A glutamate set in a loop, just after a leucine and an alanine, was the most distinctive residue of this site, offering a negative charge beside a small nonpolar patch. The target was the HTH LytTR-type domain of the sensory transduction protein LytT from Oceanobacillus iheyensis, and the binder was a nanobody.

Target sequence: LVVNLDEKMMVIDPNQIGFAAREGRTVKIHFISNEVIETKMNLKELEEKLSGFPFYRPHRSYLVNMDCIKEITPWFNGAYNLVIKDLAESTIPVSRTAAKGLFDALQG

Starting nanobody: EVQLLESGGGEVQPGGSLRLSCAASGFTLSDYYMSWYRQAPGKQREWVSIIRTSGSTYYAESVKGRFTISRDNAKNTLYLQMSSLRAEDTAVYYCARINRGPDGPYGSFDNYWGQGTLVTVKP

Predicted starting complex, target first:
């Protein structure tokens, strides 16, 4: 995966990505090392470029590497939280409408 | 109001030691993952160490065996004990309270940061 930064292109191993999030007006890629980079791609574009890897949209604002999920815990109203296998053990919401697809993907 | 105040920076000779402190207010330090980062001139901020709420500690490879993160819950203070300092350790060191989850759908994973304390290791 190649990501444009202001003055360079960065070559990224998708296995090092824990998740990506839309944070305000920008998308940030969070690595399992807790390093973060900002990208001009939206989450849809990023998901398309990562189509050979097991990424999933648990929420409209997040894209998660399913290989980096440590725990899944219930949350209110049929929602869930994901805990990521990064050093910060980042916690990502799973919307009610995305939960079935997530569990199907993890079991398949 | 969340505040983080670093101190203990200064000039030191190669091989020397310093202890950095981060006084926390507005929250209970032991309820959060806490971390040290550093930023050398002209470089990106890099992760140094983290202590989880359980007390488990982790270190960047460049500092393993030389730096120790710890906390004193009674003083609500985070520490970084640095030893065997090298010129490449020269940087502004930042205390961070780790944001493990967003504040709402358009929120961010932005940490809370202190102002930083400068560590200079003379060549």
């Amino acid at each position: 995966l190649v990501v444009n930064l202001d003055e360079k292109m960065m070559v990224i191993d998708p296995n090092q990505i824990g998740f990506a999030a839309r944070e305000g007006r920008t998308v940030k890629i969070h690595f399992i090392s807790n390093e973060v980079i900002e990208t001009k791609m939206n989450l849809k574009e990023l998901e398309e470029k990562l189509s050979g890897f097991p990424f999933y949209r648990p929420h409209r604002s997040y894209l998660v590497n399913m290989d980096c999920i440590k725990e899944i815990t219930p949350w209110f109203n049929g929602a869930y939280n994901l805990v990521i296998k990064d050093l910060a053990e980042s916690t990502i919401p799973v919307s009610r409408t995305a939960a079935k697809g997530l569990f199907d993907a993890l079991q398949g | 109001e969340v505040q983080l105040l670093e101190s203990g920076g200064g000039e030191v000779q190669p091989g020397g030691s310093l202890r950095l402190s981060c006084a926390a207010s507005g929250f209970t330090l032991s309820d959060y993952y806490m971390s040290w980062y550093r930023q050398a001139p002209g470089k990106q901020r890099e992760w140094v160490s983290i202590i989880r709420t359980s007390g488990s500690t982790y270190y960047a490879e460049s500092v393993k065996g030389r730096f120790t993160i710890s906390r004193d819950n009674a003083k609500n203070t985070l520490y970084l004990q640095m030893s065997s300092l090298r010129a490449e350790d020269t940087a502004v060191y930042y205390c961070a309270r780790i944001n493990r989850g967003p504040d709402g759908p358009y929120g961010s994973f932005d940490n809370y940061w202190g102002q930083g304390t400068l560590v200079t290791v003379k060549p």

All structures and outcomes here came from computational prediction and assessment of the interface, with nothing measured. Numbering is sequential along each chain and follows no antibody scheme.

In the starting model, the target's Glu89 formed a salt bridge with the binder's Arg52 and a hydrogen bond with its Tyr33. The binder's Trp47, Ile50 and Tyr58 gathered around target Leu87. In CDR3, Arg100 hydrogen-bonded to the target backbone at Ala88, Glu89 and Thr91, while Phe109 lay against target Phe19, Glu23, His30, Tyr62 and Ile92. Each round mutated the incumbent, meaning the best design so far.

Round 1 tried D103Y in CDR3, and predicted affinity was essentially unchanged. The aspartate had no stable contact with the target, so there was little to lose. The tyrosine variant could not be placed reliably, leaving no evidence that its ring had found a partner. The starting design remained the incumbent.

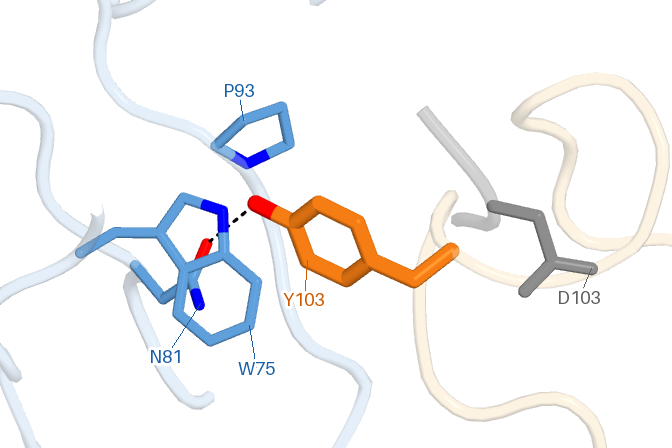
D103Y near target Trp75, Asn81 and Pro93, with the old binder laid onto the new pose, the old side chain gray, the new one orange and target residues blue. Each close-up shows one of several predicted models, with close polar atoms joined by dashes; the text counts only contacts that most of the models share.

Round 2 combined I50A in CDR2 with P102E and F109A in CDR3, and came out behind in the prediction. Ile50 had touched target Leu87, Pro102 had rested on target Tyr62 and Pro93, and Phe109 had covered the largely aromatic patch. The new binding mode was uncertain. Losing nonpolar surface probably hurt, though no single mutation could be blamed.

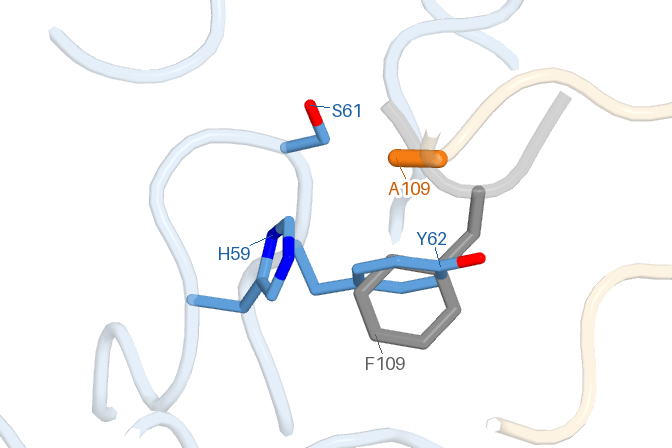
F109A with target His59, Ser61 and Tyr62, the old binder overlaid on the new pose.

In round 3, P102V finished about level with the incumbent and was not kept. The valine met target Trp75 in place of Tyr62 and Pro93, and the nanobody shifted. Its framework Gln44 reached target Ile37 and Glu38, while its Ile50 left Leu87 and its Arg100 lost the bond to Ala88. The gains and losses apparently offset each other.

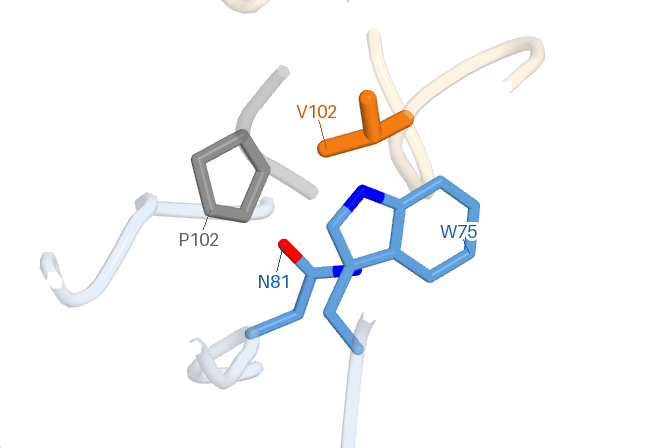
P102V with target Trp75 and Asn81, the old binder overlaid on the new pose.

Round 4 made Y33H in CDR1, which was expected to reduce affinity. The tyrosine had lain against target Ala88 and Glu89 and hydrogen-bonded to the latter. Histidine can also donate a hydrogen bond, with a shorter reach, but this model was too uncertain to show whether it did. The starting design stayed.

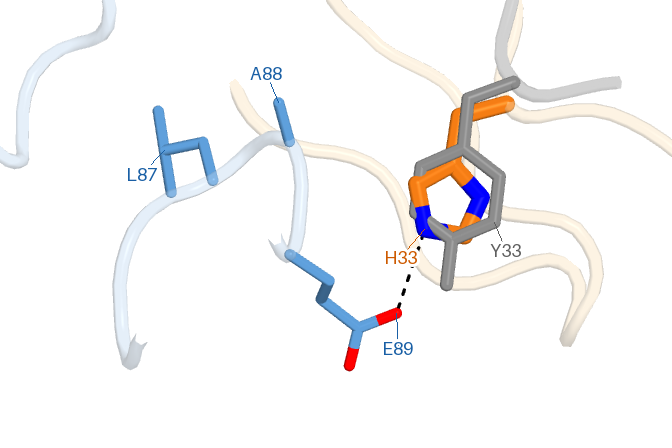
Y33H beside target Leu87, Ala88 and Glu89.

Round 5 joined Y33H to D103Y and Y106G in CDR3, and came out ahead in the prediction. His33 preserved the tyrosine's contacts with target Ala88 and Glu89, while Tyr103 found no lasting partner. Tyr106 had only grazed target Glu23, Gly24 and Arg60, whereas Gly106 made a main-chain hydrogen bond with Gly24. The binder's Arg52 also gained a bond to the backbone of target Asp86, and its Ile98 met Ala88.

Glycine's flexibility may have let CDR3 settle differently, but that mutation was not tested alone. All three were carried forward, including two that had brought no benefit separately.

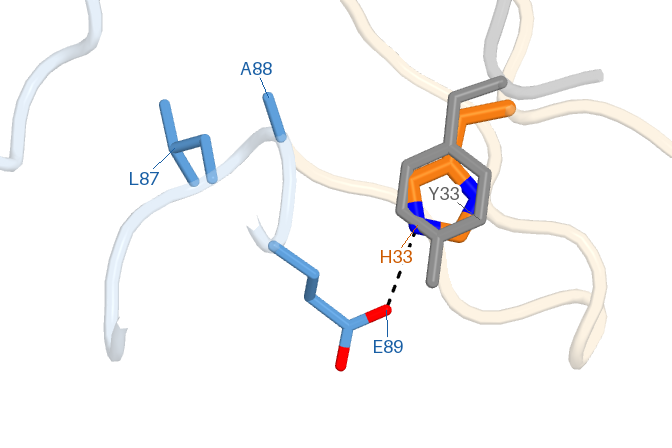
Y33H, one of this round's mutations, beside target Leu87, Ala88 and Glu89.

P102Q, in round 6, was expected to reduce affinity sharply. The proline had rested against target Tyr62, and the glutamine variant had no dependable placement. A long polar side chain may suit this position less than compact, nonpolar proline or valine, although valine had been tried in a different background.

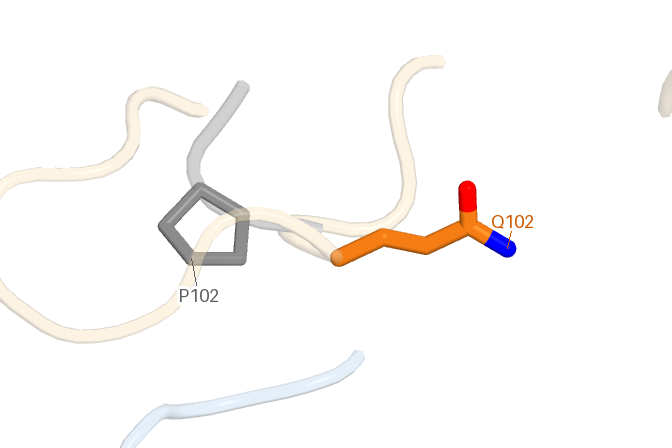
P102Q, the old binder overlaid on the new pose, with no target residue close enough to draw.

Round 7 brought together H33Y, G106Y and F109T, and fell far behind in the prediction. It restored two starting tyrosines, replacing the residues bonded to target Glu89 and Gly24, and removed the ring that lay against target Phe19, His30 and Tyr62. Threonine is probably too small to cover that patch, but the model was unreliable and the effects could not be separated.

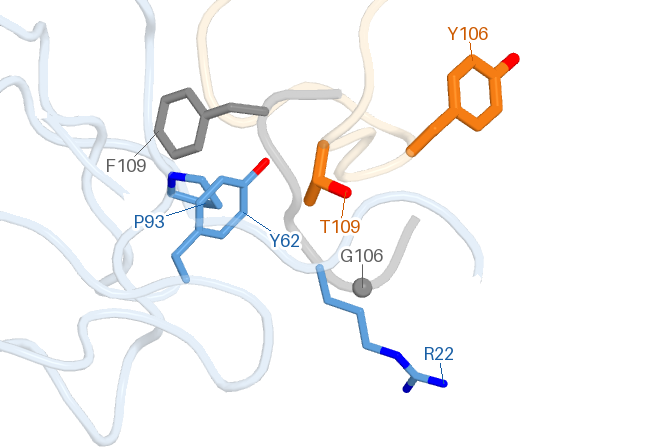
F109T and G106Y with target Arg22, Tyr62 and Pro93, the old binder overlaid on the new pose.

Round 8 tested H33Y alone, and the prediction put it behind the incumbent. Tyrosine made the same contacts with target Ala88 and Glu89 as histidine, so the difference seemed to lie elsewhere. The binder's Trp47 gained target Asn34 and Glu35, and its Ile50 gained Ala88, but its Ile98, Pro102 and Gly106 lost their holds on Ala88, Tyr62 and Gly24, respectively. Read alongside round 4, this suggested that histidine was preferable only with the altered CDR3. His33 stayed.

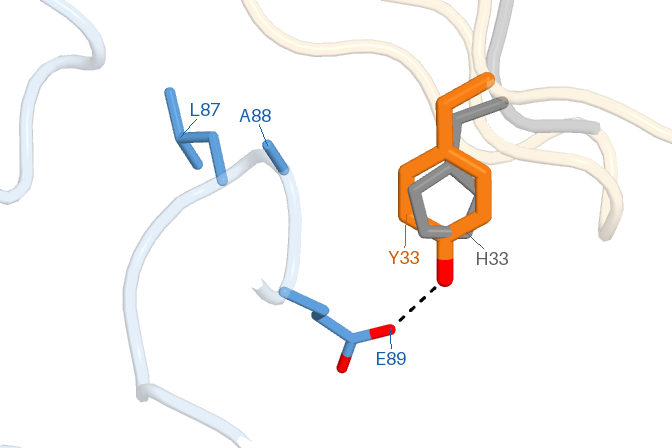
H33Y beside target Leu87, Ala88 and Glu89.

Round 9 introduced H33R, G106R and S108N, with a large predicted loss of affinity. His33 had bonded to target Glu89 and Gly106 to target Gly24, while Ser108 in CDR3 had only brushed target Glu23. Arginines might look attractive near these glutamates, but a salt bridge needs suitable geometry as well as opposite charges. No trustworthy arrangement emerged to explain the loss.

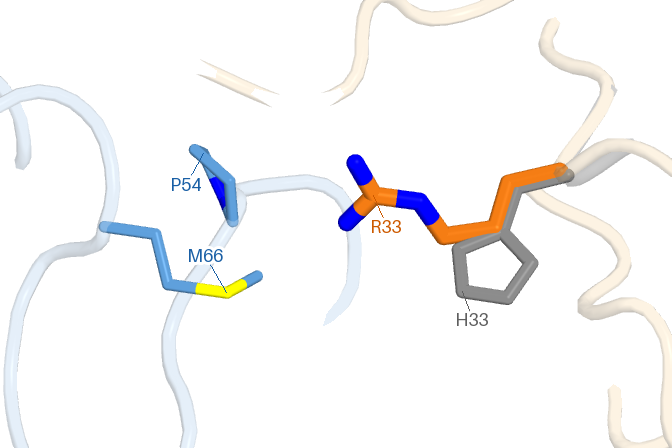
H33R with target Pro54 and Met66, the old binder overlaid on the new pose.

In round 10, R100I came out far behind in the prediction. This CDR3 arginine had leaned on target Glu89, hydrogen-bonded to the backbone of Ala88 and Glu89, and paired its own main chain with that of Thr91. Isoleucine is shorter and its side chain cannot donate hydrogen bonds. The variant's position was unresolved, but a lost grip on the target loop was a likely cause.

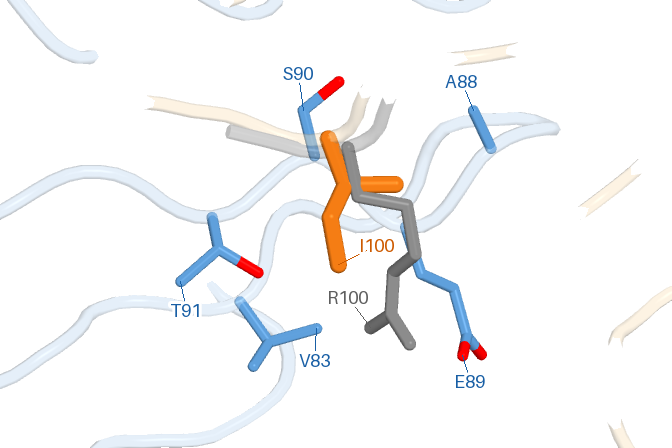
R100I among target Val83, Ala88, Glu89, Ser90 and Thr91.

Round 11 combined I50F, G107N and F109H, and was expected to reduce affinity greatly. Ile50 had sat against target Leu87, Gly107 in CDR3 had skimmed target Glu23, and Phe109 had occupied the aromatic patch. Extra bulk, a less flexible loop or a more polar ring could each have contributed, and the model was too doubtful to distinguish them.

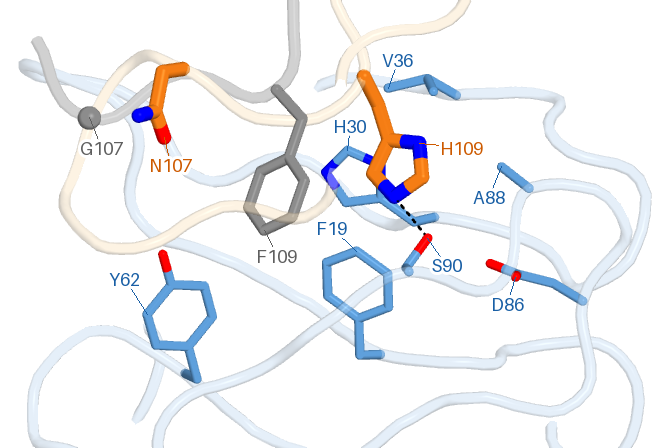
F109H and G107N with target residues including Phe19, His30, Val36 and Tyr62.

Round 12 made N99S in CDR3, which was expected to enhance affinity and gave a new incumbent. Neither asparagine nor serine held a steady contact with the target. Elsewhere, the binder's Tyr103 settled onto target Pro93, while its Pro102 left Tyr62 and its Gly106 and Phe109 lost their backbone bonds to Gly24 and Glu23. The smaller residue may have reshaped the loop, but the contacts alone did not explain the gain.

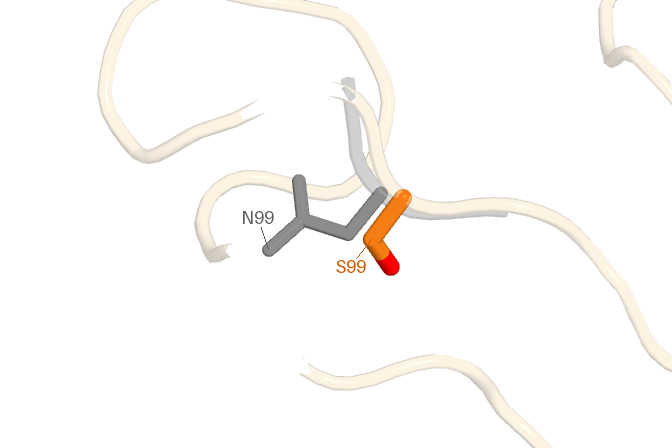
N99S, with no target residue close enough to draw.

Round 13 altered CDR3 with R100K, G101T and Y103M, and the prediction placed it far behind. Arg100 had gripped the target loop, Gly101 had lightly touched target Thr91, and Tyr103 had rested on target Pro93. Lysine keeps the charge but lacks arginine's broad fan of hydrogen-bond donors, threonine adds bulk, and methionine has no ring. Without a credible complex, any of these remained a possible cause.

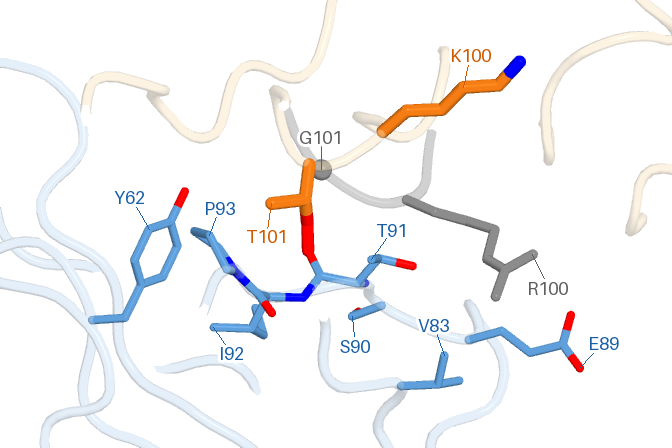
G101T and R100K with target residues including Glu89, Ser90, Thr91 and Pro93.

With Y58I in CDR2, round 14 came out ahead in the prediction, and the mutation was carried forward. The tyrosine had touched target Leu87, whereas the isoleucine made no persistent target contact. That left the gain unexplained, though it suggested that the binder's Trp47 and Ile50 gave Leu87 enough cover.

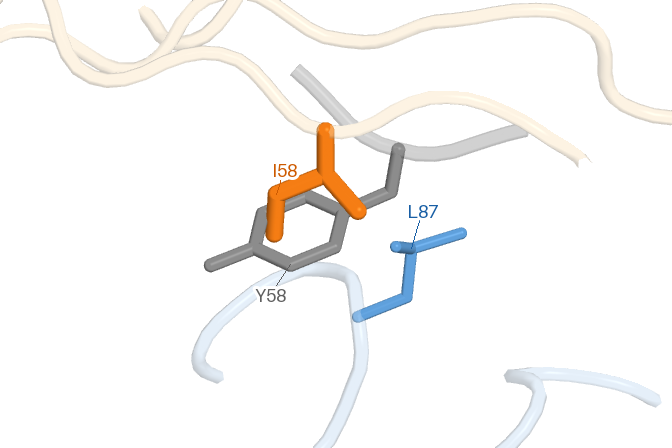
Y58I near target Leu87.

Round 15 tried H33Y, R100F and G101Y, for which a steep drop in affinity was predicted. His33 had bonded to target Glu89, Arg100 to the loop's backbone, and Gly101 had just reached target Thr91. The variant could not be positioned with confidence. Its result fitted the earlier single mutations at binder positions 33 and 100, and the part played by Tyr101 was unknown.

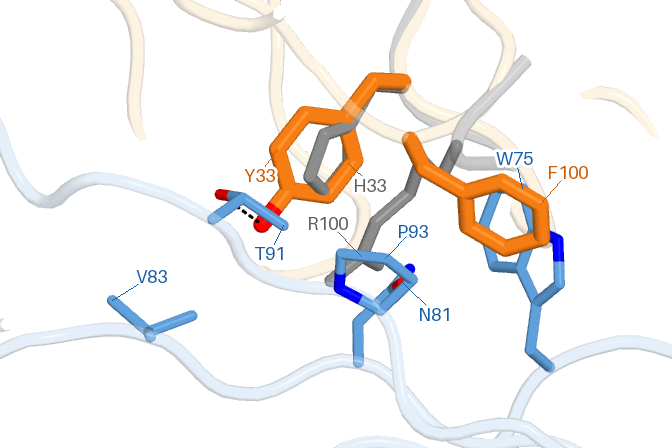
R100F and H33Y with target Trp75, Asn81, Val83, Thr91 and Pro93, the old binder overlaid on the new pose.

The reversion Y103D, in round 16, was expected to reduce affinity. Tyrosine had lain against target Pro93, as aromatic rings often do with proline, while aspartate found no stable partner. The nanobody shifted, bringing its framework Tyr37 and Glu46 to target Glu35 and breaking the bonds from its His33 to Glu89 and its Arg52 to Asp86. Tyrosine, neutral in round 1, thus appeared useful in this background and was retained.

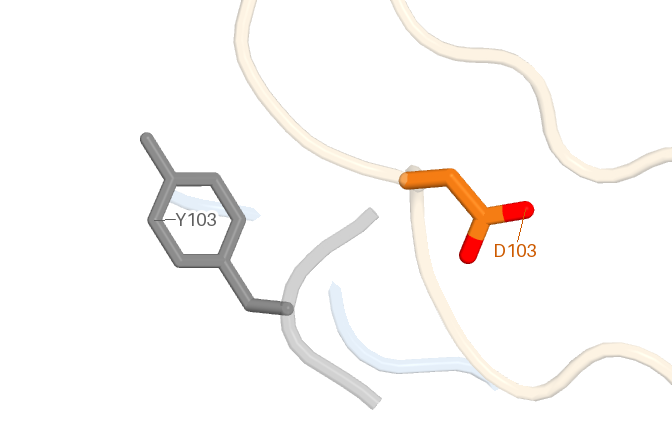
Y103D, the old binder overlaid on the new pose, with no target residue near enough to show.

Round 17 tested R100H, which came out far behind in the prediction and left the incumbent in place. Histidine can donate hydrogen bonds, but probably could not reach the backbone of target Ala88 and Glu89 as arginine had. The model was too uncertain to confirm this. Together with R100I, the result suggested that the position needed both length and hydrogen-bond donors.

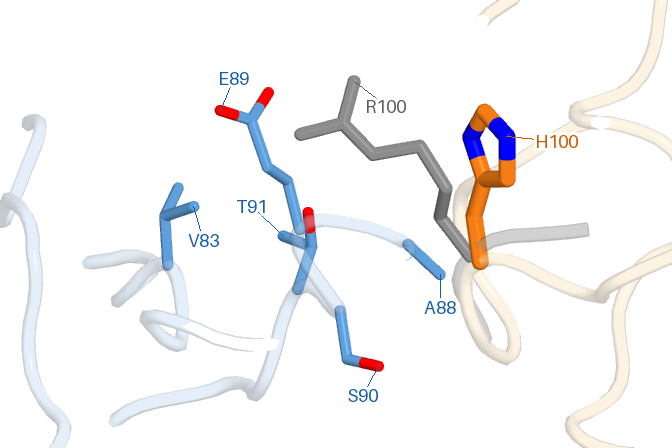
R100H among target Val83, Ala88, Glu89, Ser90 and Thr91.

The best design overall was the incumbent from round 14, carrying Y33H, Y58I, N99S, D103Y and Y106G. It came out far ahead of the starting nanobody in the prediction, with moderate confidence in its modelled interface.

Final nanobody: EVQLLESGGGEVQPGGSLRLSCAASGFTLSDYHMSWYRQAPGKQREWVSIIRTSGSTIYAESVKGRFTISRDNAKNTLYLQMSSLRAEDTAVYYCARISRGPYGPGGSFDNYWGQGTLVTVKP

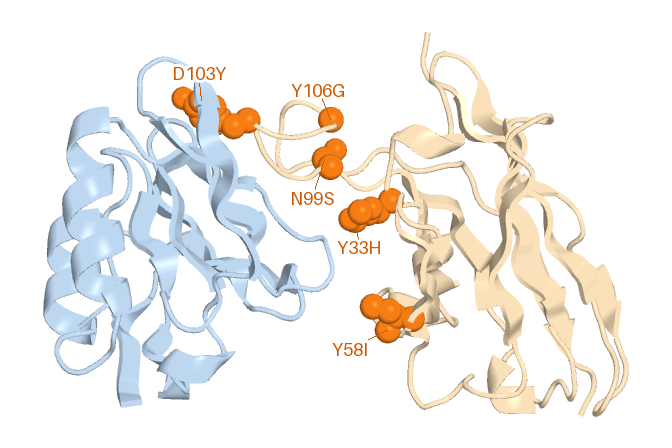
The whole final complex, with the target pale blue, the binder pale orange and the side chains that differ from the start as orange spheres.

The predictions favored a binder that held the target loop from Asp86 to Glu89 with both polar and nonpolar groups. Arginine at binder position 100 bonded to the loop's backbone, and arginine at 52 did likewise while forming a salt bridge with target Glu89. The binder's hydrophobic Trp47, Ile50 and Ile98 covered target Leu87 and Ala88. Beyond the loop, the models favored aromatic rings, with Phe109 against target Phe19, His30 and Tyr62, and Tyr103 against target Pro93. The advantages of His33 and Tyr103 depended on the surrounding sequence. Serine at 99 and isoleucine at 58 were preferred without steady target contact, while glycine at 106 was supported only in combination.

The clearest thing to avoid, according to the predictions, was replacing the binder's Arg100, since every design without it fell far behind. Glutamine at 102 was also strongly disfavored, and returning aspartate to 103 set the improved binder back. Every design with a smaller or more polar residue at 109 lost ground too, although other mutations always accompanied that change.